The target is a DUF4262 domain-containing protein from Sphingomonadaceae.

Target sequence: MMHSDFENWLCDTVDTVGWAVLSVAPRTDSNDPEEWFSYSIGLTKTFGWPEFICFGLTTETRCHMINDAVEECRRKERAPEAGFRLSEVLNGYDTLLAEGSSIPDSYFGSAEWFARQSNIELPIKRLQLLWPDADGYFPDDNRCAEGVRLEQTPLEKA

Starting nanobody, numbered sequentially along the chain: QVQLVESGGGLVQPGGSLRLSCAASGFTFSDYGFSWVRQAPGEGFEWVSSINPGGSTHDGDSAKGRFTTSRDDAKNTLYLQMSNLQPEDTGVYYCATYKIDGNVFSILSWGQGTQVTVSS

Computed backbone of the complex, before any changes:
Amino acid sequence: MMHSDFENWLCDTVDTVGWAVLSVAPRTDSNDPEEWFSYSIGLTKTFGWPEFICFGLTTETRCHMINDAVEECRRKERAPEAGFRLSEVLNGYDTLLAEGSSIPDSYFGSAEWFARQSNIELPIKRLQLLWPDADGYFPDDNRCAEGVRLEQTPLEKA
Amino acid sequence: QVQLVESGGGLVQPGGSLRLSCAASGFTFSDYGFSWVRQAPGEGFEWVSSINPGGSTHDGDSAKGRFTTSRDDAKNTLYLQMSNLQPEDTGVYYCATYKIDGNVFSILSWGQGTQVTVSS
């Protein structure tokens, strides 16, 4: 549960930067499964774009990847869609924006709060930012290493 | 590995005092803000207080005048000094950590909680 300082920061950041990134770390000793993910808030308000979500890796890497993915789409003047390959996000590898509509709404709590404050229709539109295994295969490919696929498979609740 | 471990809870009589601690490891303590959050039996979570990386504190209405949040960056420890405790303060008290870096807000972790019981 976020306090009012976070909500003020979020609104100010979207107003001044255009979007924010929220990273979530595992909760220890809770009854809920722990997982690592990061997502954007404000892309819809600022650009009319879906929000991005990324799983796995380190917090620093996920946040850099989301910001770099937004910047690449901005620089190339391309509205992000499922199927977009991004070459400027992860050194030595492409990344891939994939359809995210099946990802549970529970991952996007702060984005939903922000959408309500901004009169943006729910559910929020979203894309998953996928990263590949060492051979360049993404989780949507049966050849992708199992561990890499599992790290990027959303749990039923977040 | 990021860890937060709360301690210092217990049973006290109304009007009593407790000091809660939150020991942190696995990250650079001074870069993060912290919040104390509590959950009474059968209730939702209630924000108690926060302290930012610069040491500024913000108290919830229930904490004003009675609780003091502080941090000791050298010992990687967050404290909540509670005074004049009342039965309504009964609950599990959690610490949670966050970091802000540019446009990124990171919730790094939160602990298992420590029980505070104020029995009349």

All structures and outcomes here are computed predictions, and none has been measured in the lab.

## Round 1

Three swaps alter the binder's CDR3: Ile100 to Asn, Asn103 to Asp and Phe105 to Arg. Ile100 rests on the target's Trp9, and Phe105 on its Phe6, Trp9 and Leu22. Asn103 hydrogen-bonds to the target's Asn67 and to the backbone of Trp19 and Val21.

With these swaps, predicted binding weakens sharply, and the model cannot place the binder reliably. Polar and charged groups probably suit this hydrophobic patch poorly, though no single swap can be blamed.

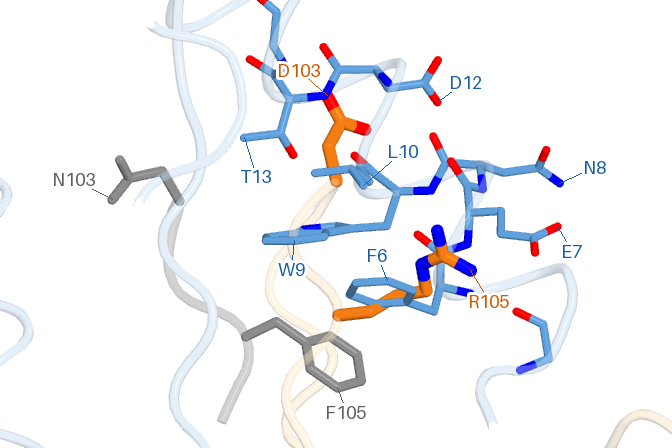
Phe105 to Arg and Asn103 to Asp, laid onto the earlier pose near target Phe6 and Trp9, with old side chains gray, new ones orange and target residues blue. In every panel, a dashed line is a polar contact in that particular model; only those that persist from model to model count as bonds in the text.

## Round 2

Val104 to Tyr and Ser106 to His go into the starting design. Val104 touches the target's Cys63, while Ser106 only grazes its Ser23 and Thr59.

With the running best as the baseline, the pair lowers predicted affinity. Tyr104 meets target Val21, Cys63 and Asn67, hydrogen-bonding to the last, and His106 lies against Thr59. These added contacts do not explain the loss.

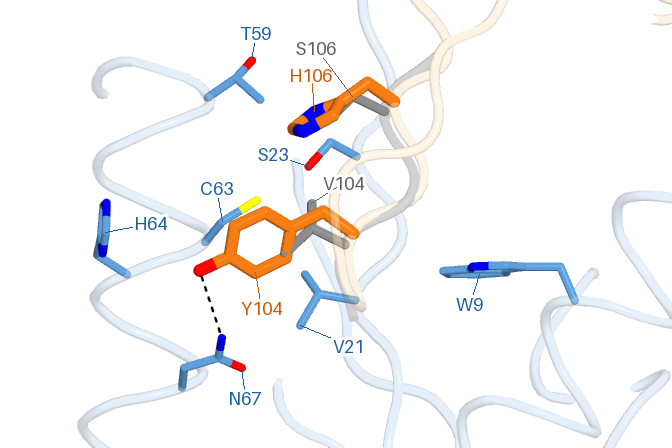
Val104 to Tyr and Ser106 to His, near target Val21, Thr59, Cys63 and Asn67.

## Round 3

The swaps are His58 to Ser in CDR2, with Ser106 to Lys and Ile107 to Glu in CDR3. His58 leans on the target's Asp5, Ser106 makes little contact, and Ile107 pairs backbone to backbone with target Ser23 and Ala25.

This variant gives a predicted affinity gain and becomes the running best. Ser58 hydrogen-bonds to Asp5. Lys106 lies along target Thr59 and forms a salt bridge with Glu60. Glu107 keeps the Ser23 pairing, contacts Val24 and Ala25, and forms a salt bridge with target Arg27. Better polar and charge matching is a plausible reason, but the credit belongs to the trio.

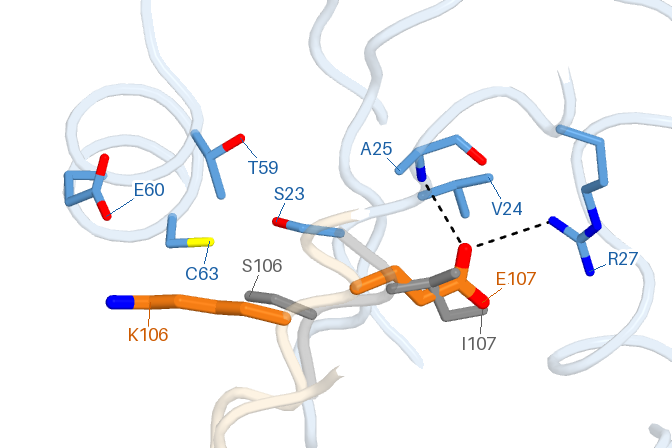
Ile107 to Glu and Ser106 to Lys, near target Ser23, Arg27 and Glu60.

## Round 4

Ser58 to His, Lys106 to Ser and Glu107 to Thr replace the binder's partners for target Asp5, Glu60 and Arg27, respectively.

Relative to the running best, these swaps weaken the predicted association. Both salt bridges and the Asp5 hydrogen bond disappear, although Thr107 still pairs with target Ser23. The loss suggests that these side chains add something beyond the backbone pairing.

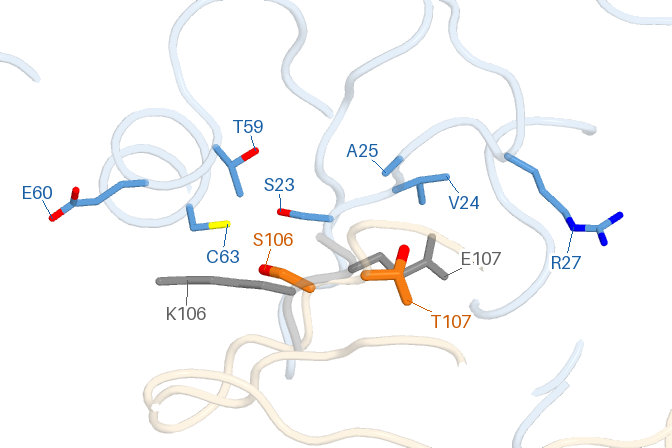
Glu107 to Thr and Lys106 to Ser, near target Ser23, Arg27 and Glu60.

## Round 5

Ser109 to Trp changes a residue at the end of CDR3 that has no lasting contact with the target.

Honestly, the mutant looks like an improvement in the predictions, and it is carried forward. Trp109 packs against the target's Trp36, while the binder's neighboring Trp110 gains hydrogen bonds to target Ala25 and Asn31. The large ring probably covers unused aromatic surface and helps seat its neighbor.

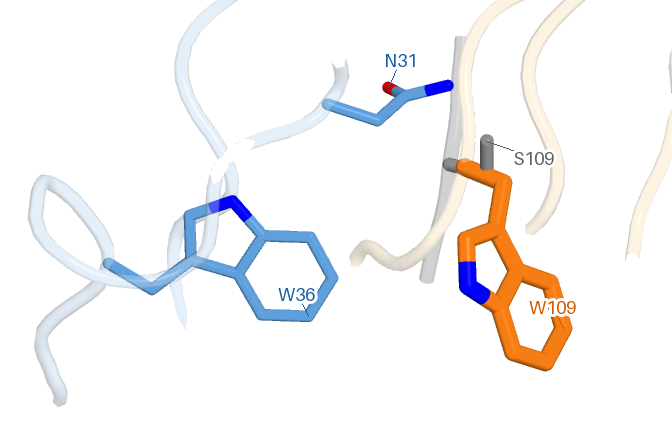
Ser109 to Trp, beside target Asn31 and Trp36.

## Round 6

Ser35 to Leu in CDR1 accompanies Ser58 to His. Ser35 brushes the target's His3, and Ser58 hydrogen-bonds to its Asp5.

Once these swaps are made, the predicted interaction is badly undermined. Leu35 finds no stable contact, and His58 touches target His3, Ser4 and Asp5 without the hydrogen bond. Binder Trp47, Glu107 and Trp110 also lose contacts, which hints at a shift across the interface.

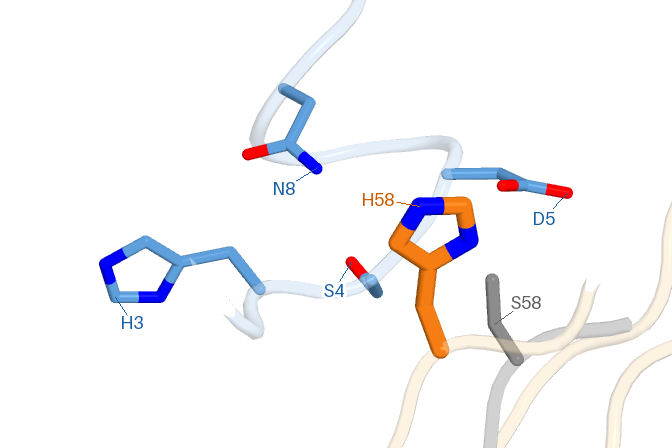
Ser58 to His, near target His3, Ser4 and Asp5.

## Round 7

The swaps are Ser56 to Asn, Asn103 to Ile and Glu107 to Tyr. Ser56, in CDR2, skims the target's Asp5. Asn103 bonds to target Trp19, Val21 and Asn67, and Glu107 to Met1, Ser23 and Ala25.

With all three, predicted binding weakens greatly, and no dependable pose emerges. Isoleucine cannot make asparagine's side-chain hydrogen bonds, which is one possible cause among the three changes.

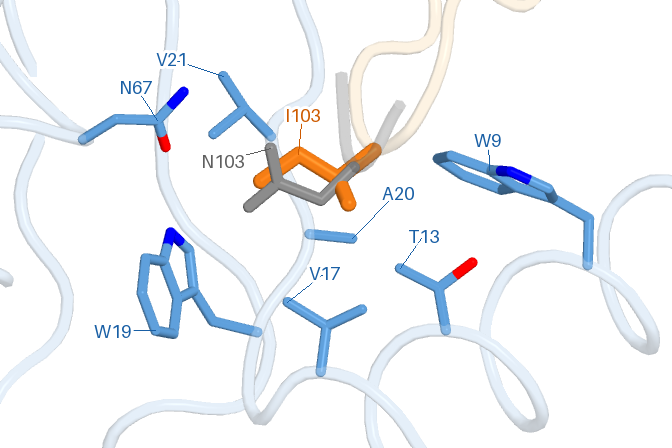
Asn103 to Ile, near target Trp19, Val21 and Asn67.

## Round 8

Lys106 to His is made alone. The lysine lies against the target's Ser23 and Thr59 and reaches Glu60 with its positive charge.

Against the running best, the swap lowers predicted affinity. His106 makes only glancing contacts, the salt bridge is gone, and binder Glu107 loses its hold on target Ala25. Histidine is shorter and mostly neutral, so this site likely rewards lysine's reach and charge.

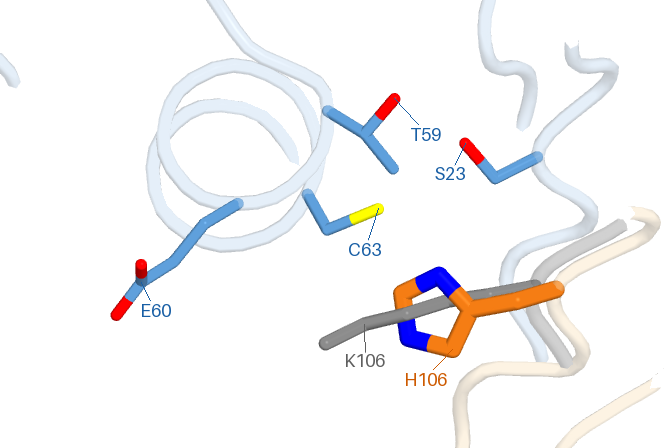
Lys106 to His, near target Thr59 and Glu60.

## Round 9

Ser50 to Leu in CDR2 joins Ile100 to Met and Asn103 to Ile. Ser50 contacts the target's His3, Ile100 its Trp9, and Asn103 its Val17, Trp19, Val21 and Asn67.

The variant shows a large predicted affinity loss, with its placement left uncertain. Again, removing the Asn103 amide may matter, but the other swaps could also contribute.

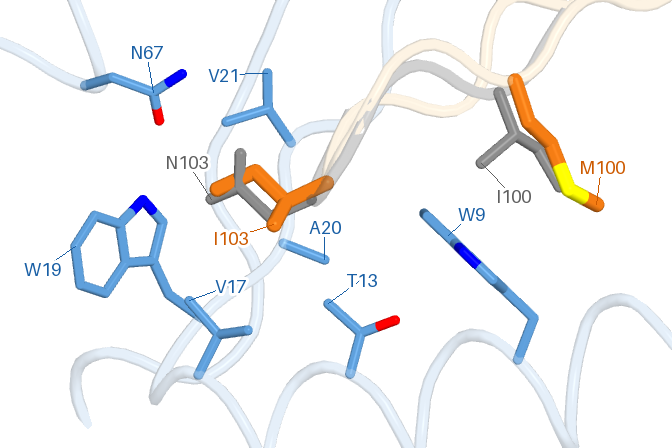
Asn103 to Ile and Ile100 to Met, near target Trp9, Trp19 and Asn67.

## Round 10

Ser58 to His is paired with Val104 to Ile. Ser58 bonds to the target's Asp5, and Val104 sits against its Val21 and Cys63.

The pair leaves the predicted association essentially unaltered, so the running best stays. Ile104 keeps the Cys63 contact but not Val21, and this time His58 does hydrogen-bond to Asp5. Similar chemistry at both sites probably accounts for the tie.

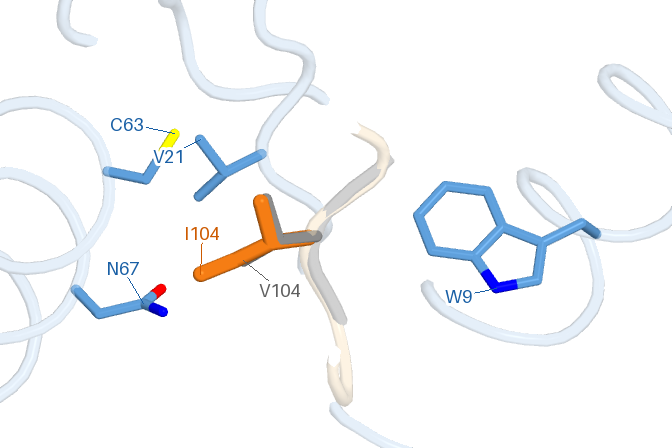
Val104 to Ile, near target Val21 and Cys63.

## Round 11

The swaps are Phe105 to Leu and Lys106 to Pro. Phe105 packs against target His3, Phe6, Trp9 and Leu22, and its backbone pairs with the strand at Val21 and Ser23. Lys106 supplies the bridge to target Glu60.

Frankly, the mutant looks like a big step backward, and the prediction yields no trustworthy pose. Leucine removes the aromatic ring, while proline removes the charge and may distort the strand pairing.

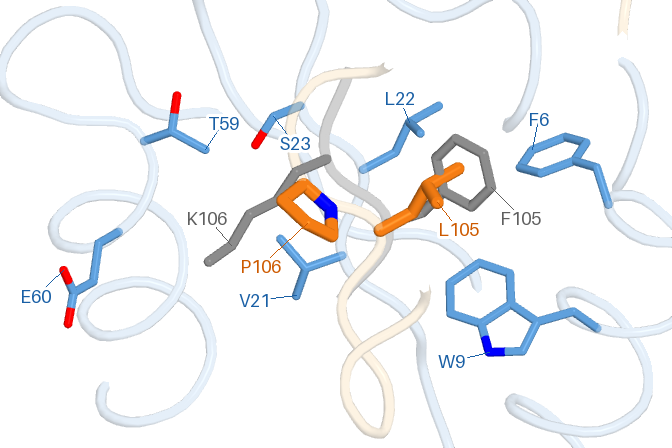
Phe105 to Leu and Lys106 to Pro, near target Phe6, Trp9, Ser23 and Glu60.

## Round 12

Val104 to Ile, Lys106 to Asn and Glu107 to Met come together. Val104 touches target Val21 and Cys63, Lys106 pairs with Glu60, and Glu107 contacts Met1 and Ser23 through Ala25.

Once they are made, the modelled interaction is severely undermined. Ile104 retains Cys63, Asn106 hydrogen-bonds to target Ser23, and Met107 keeps only the Ser23 backbone pairing. Since Ile104 was tolerated in round 10, the lost salt bridge and Ala25 contacts are likelier causes.

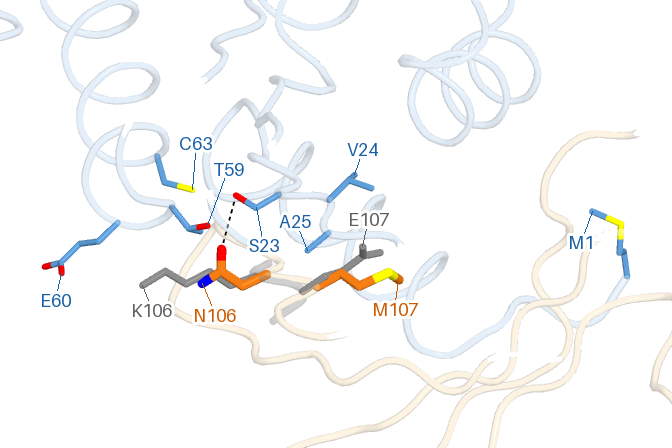
Glu107 to Met and Lys106 to Asn, near target Ser23, Ala25 and Glu60.

## Round 13

The swaps are Gly102 to Phe, Asn103 to Leu and Leu108 to Phe. Gly102 lightly touches the target's Trp9, Asn103 bonds to its Trp19, Val21 and Asn67, and Leu108 just reaches Ala25 and Trp36.

With these, predicted binding falls steeply, and the model settles on no clear arrangement. Added bulk or lost hydrogen bonds could be responsible, and the three effects cannot be separated here.

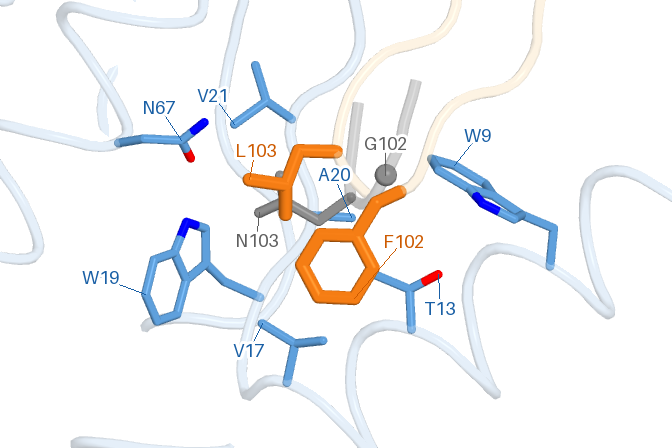
Asn103 to Leu and Gly102 to Phe, near target Trp9, Val17 and Asn67.

## Round 14

Ile100 to Leu reshapes a side chain that rests on the target's Trp9.

The swap keeps predicted affinity at about the baseline, and Ile100 is retained. Leu100 contacts the same ring, suggesting that either branching pattern suits a hydrophobic residue of this size.

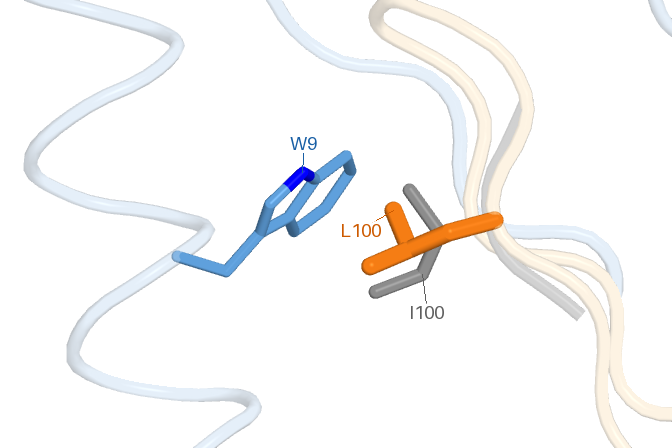
Ile100 to Leu, beside target Trp9.

## Round 15

Phe105 to Tyr comes with Leu108 to Phe. Phe105 sits among target His3, Phe6, Trp9 and Leu22, whereas Leu108 hardly engages Ala25 and Trp36.

The result is a predicted affinity gain, and both swaps enter the running best. Tyr105 loses His3 but preserves the other packing and the backbone bonds. Phe108 now presses against target Trp36 and Thr59. That added packing is a plausible reason, although neither swap is tested alone.

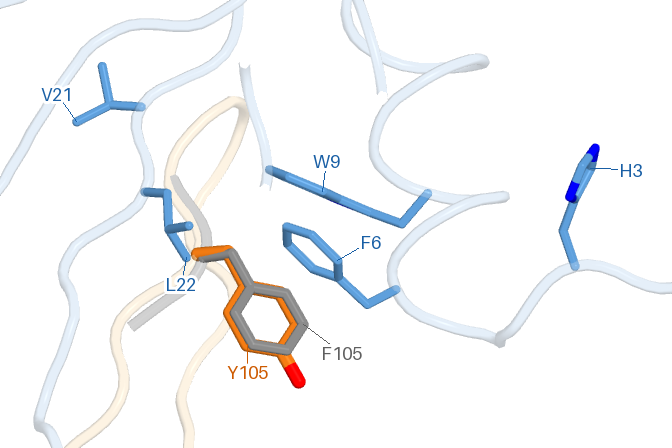
Phe105 to Tyr, near target Phe6, Trp9 and Leu22.

## Round 16

Ser58 to His is now made alone, replacing the hydroxyl that bonds to the target's Asp5.

Relative to the running best, it weakens the predicted association. His58 touches Asp5 but forms no hydrogen bond. Histidine kept that bond in the tie of round 10, so the bond itself probably matters, and serine seems to make it more reliably.

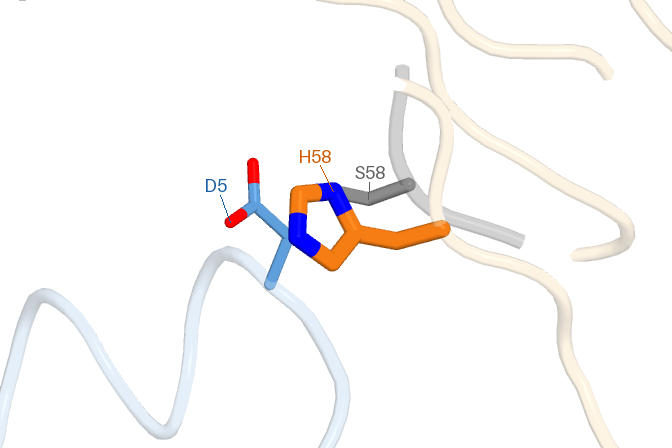
Ser58 to His, beside target Asp5.

## Round 17

Ile100 to Val and Tyr105 to Val shrink two residues that contact the target's Trp9. Tyr105 also packs against its Phe6 and Leu22.

Honestly, the mutant looks like a major step backward in the predictions. Both valines keep the same partners, but binder Glu107 loses its contacts with target Val24 and Ala25. Smaller side chains may fill the hydrophobic patch less completely and let the loop shift.

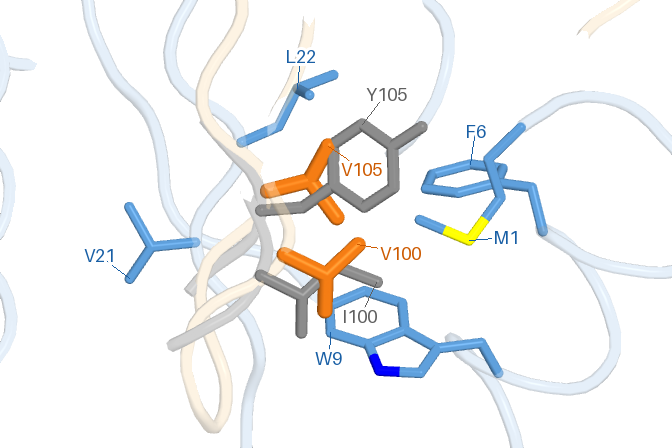
Tyr105 to Val and Ile100 to Val, near target Phe6, Trp9 and Leu22.

## Round 18

Gly102 to Phe adds a ring where the binder only brushes the target's Trp9.

Once it is made, the predicted interaction is strongly undermined. Phe102 gains a contact with target Val17, which does not explain the loss. The loop may need glycine's small size or backbone freedom, which would also fit round 13.

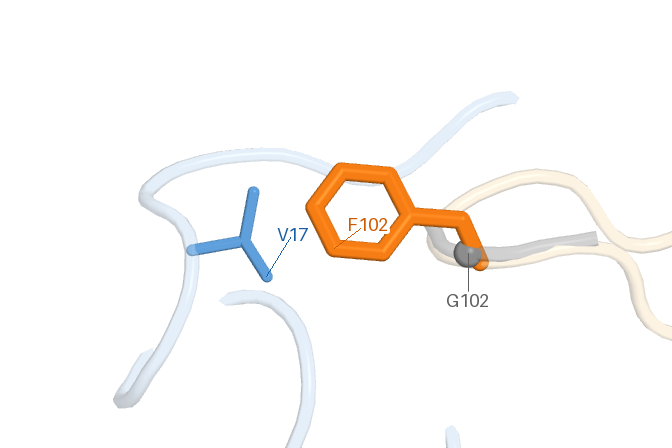
Gly102 to Phe, beside target Val17.

## The overall best design

The design from round 15 is the overall best, predicted to bind far better than the start. It carries His58 to Ser, Phe105 to Tyr, Ser106 to Lys, Ile107 to Glu, Leu108 to Phe and Ser109 to Trp.

Final sequence: QVQLVESGGGLVQPGGSLRLSCAASGFTFSDYGFSWVRQAPGEGFEWVSSINPGGSTSDGDSAKGRFTTSRDDAKNTLYLQMSNLQPEDTGVYYCATYKIDGNVYKEFWWGQGTQVTVSS

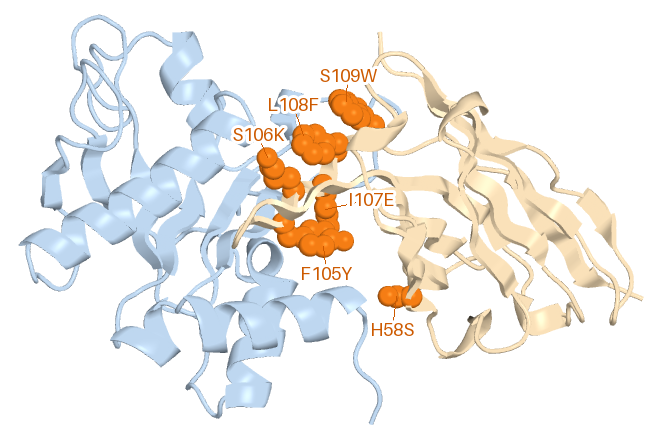
The final complex, with the target pale blue, the binder pale orange and the changed side chains as orange spheres.

## What this target wants

The predictions favor a CDR3 that pairs its backbone with the target's strand at Val21 and Ser23. They favor an aromatic residue at binder position 105 against target Phe6, Trp9 and Leu22, with Ile or Leu at 100 and Val or Ile at 104. Aromatic rings at 108 and 109 suit the target's Trp36.

Among polar residues, they favor Lys106 facing target Glu60, Ser58 bonding to Asp5, and Asn103 bonding to Trp19 and Asn67. Glu107 holds target Ala25, though its early salt bridge to Arg27 does not persist.

They argue against bulk at binder position 102 and against losing the charge at 106. Replacing Asn103, removing the ring at 105 or putting proline at 106 also looks risky, although each is seen only alongside other swaps.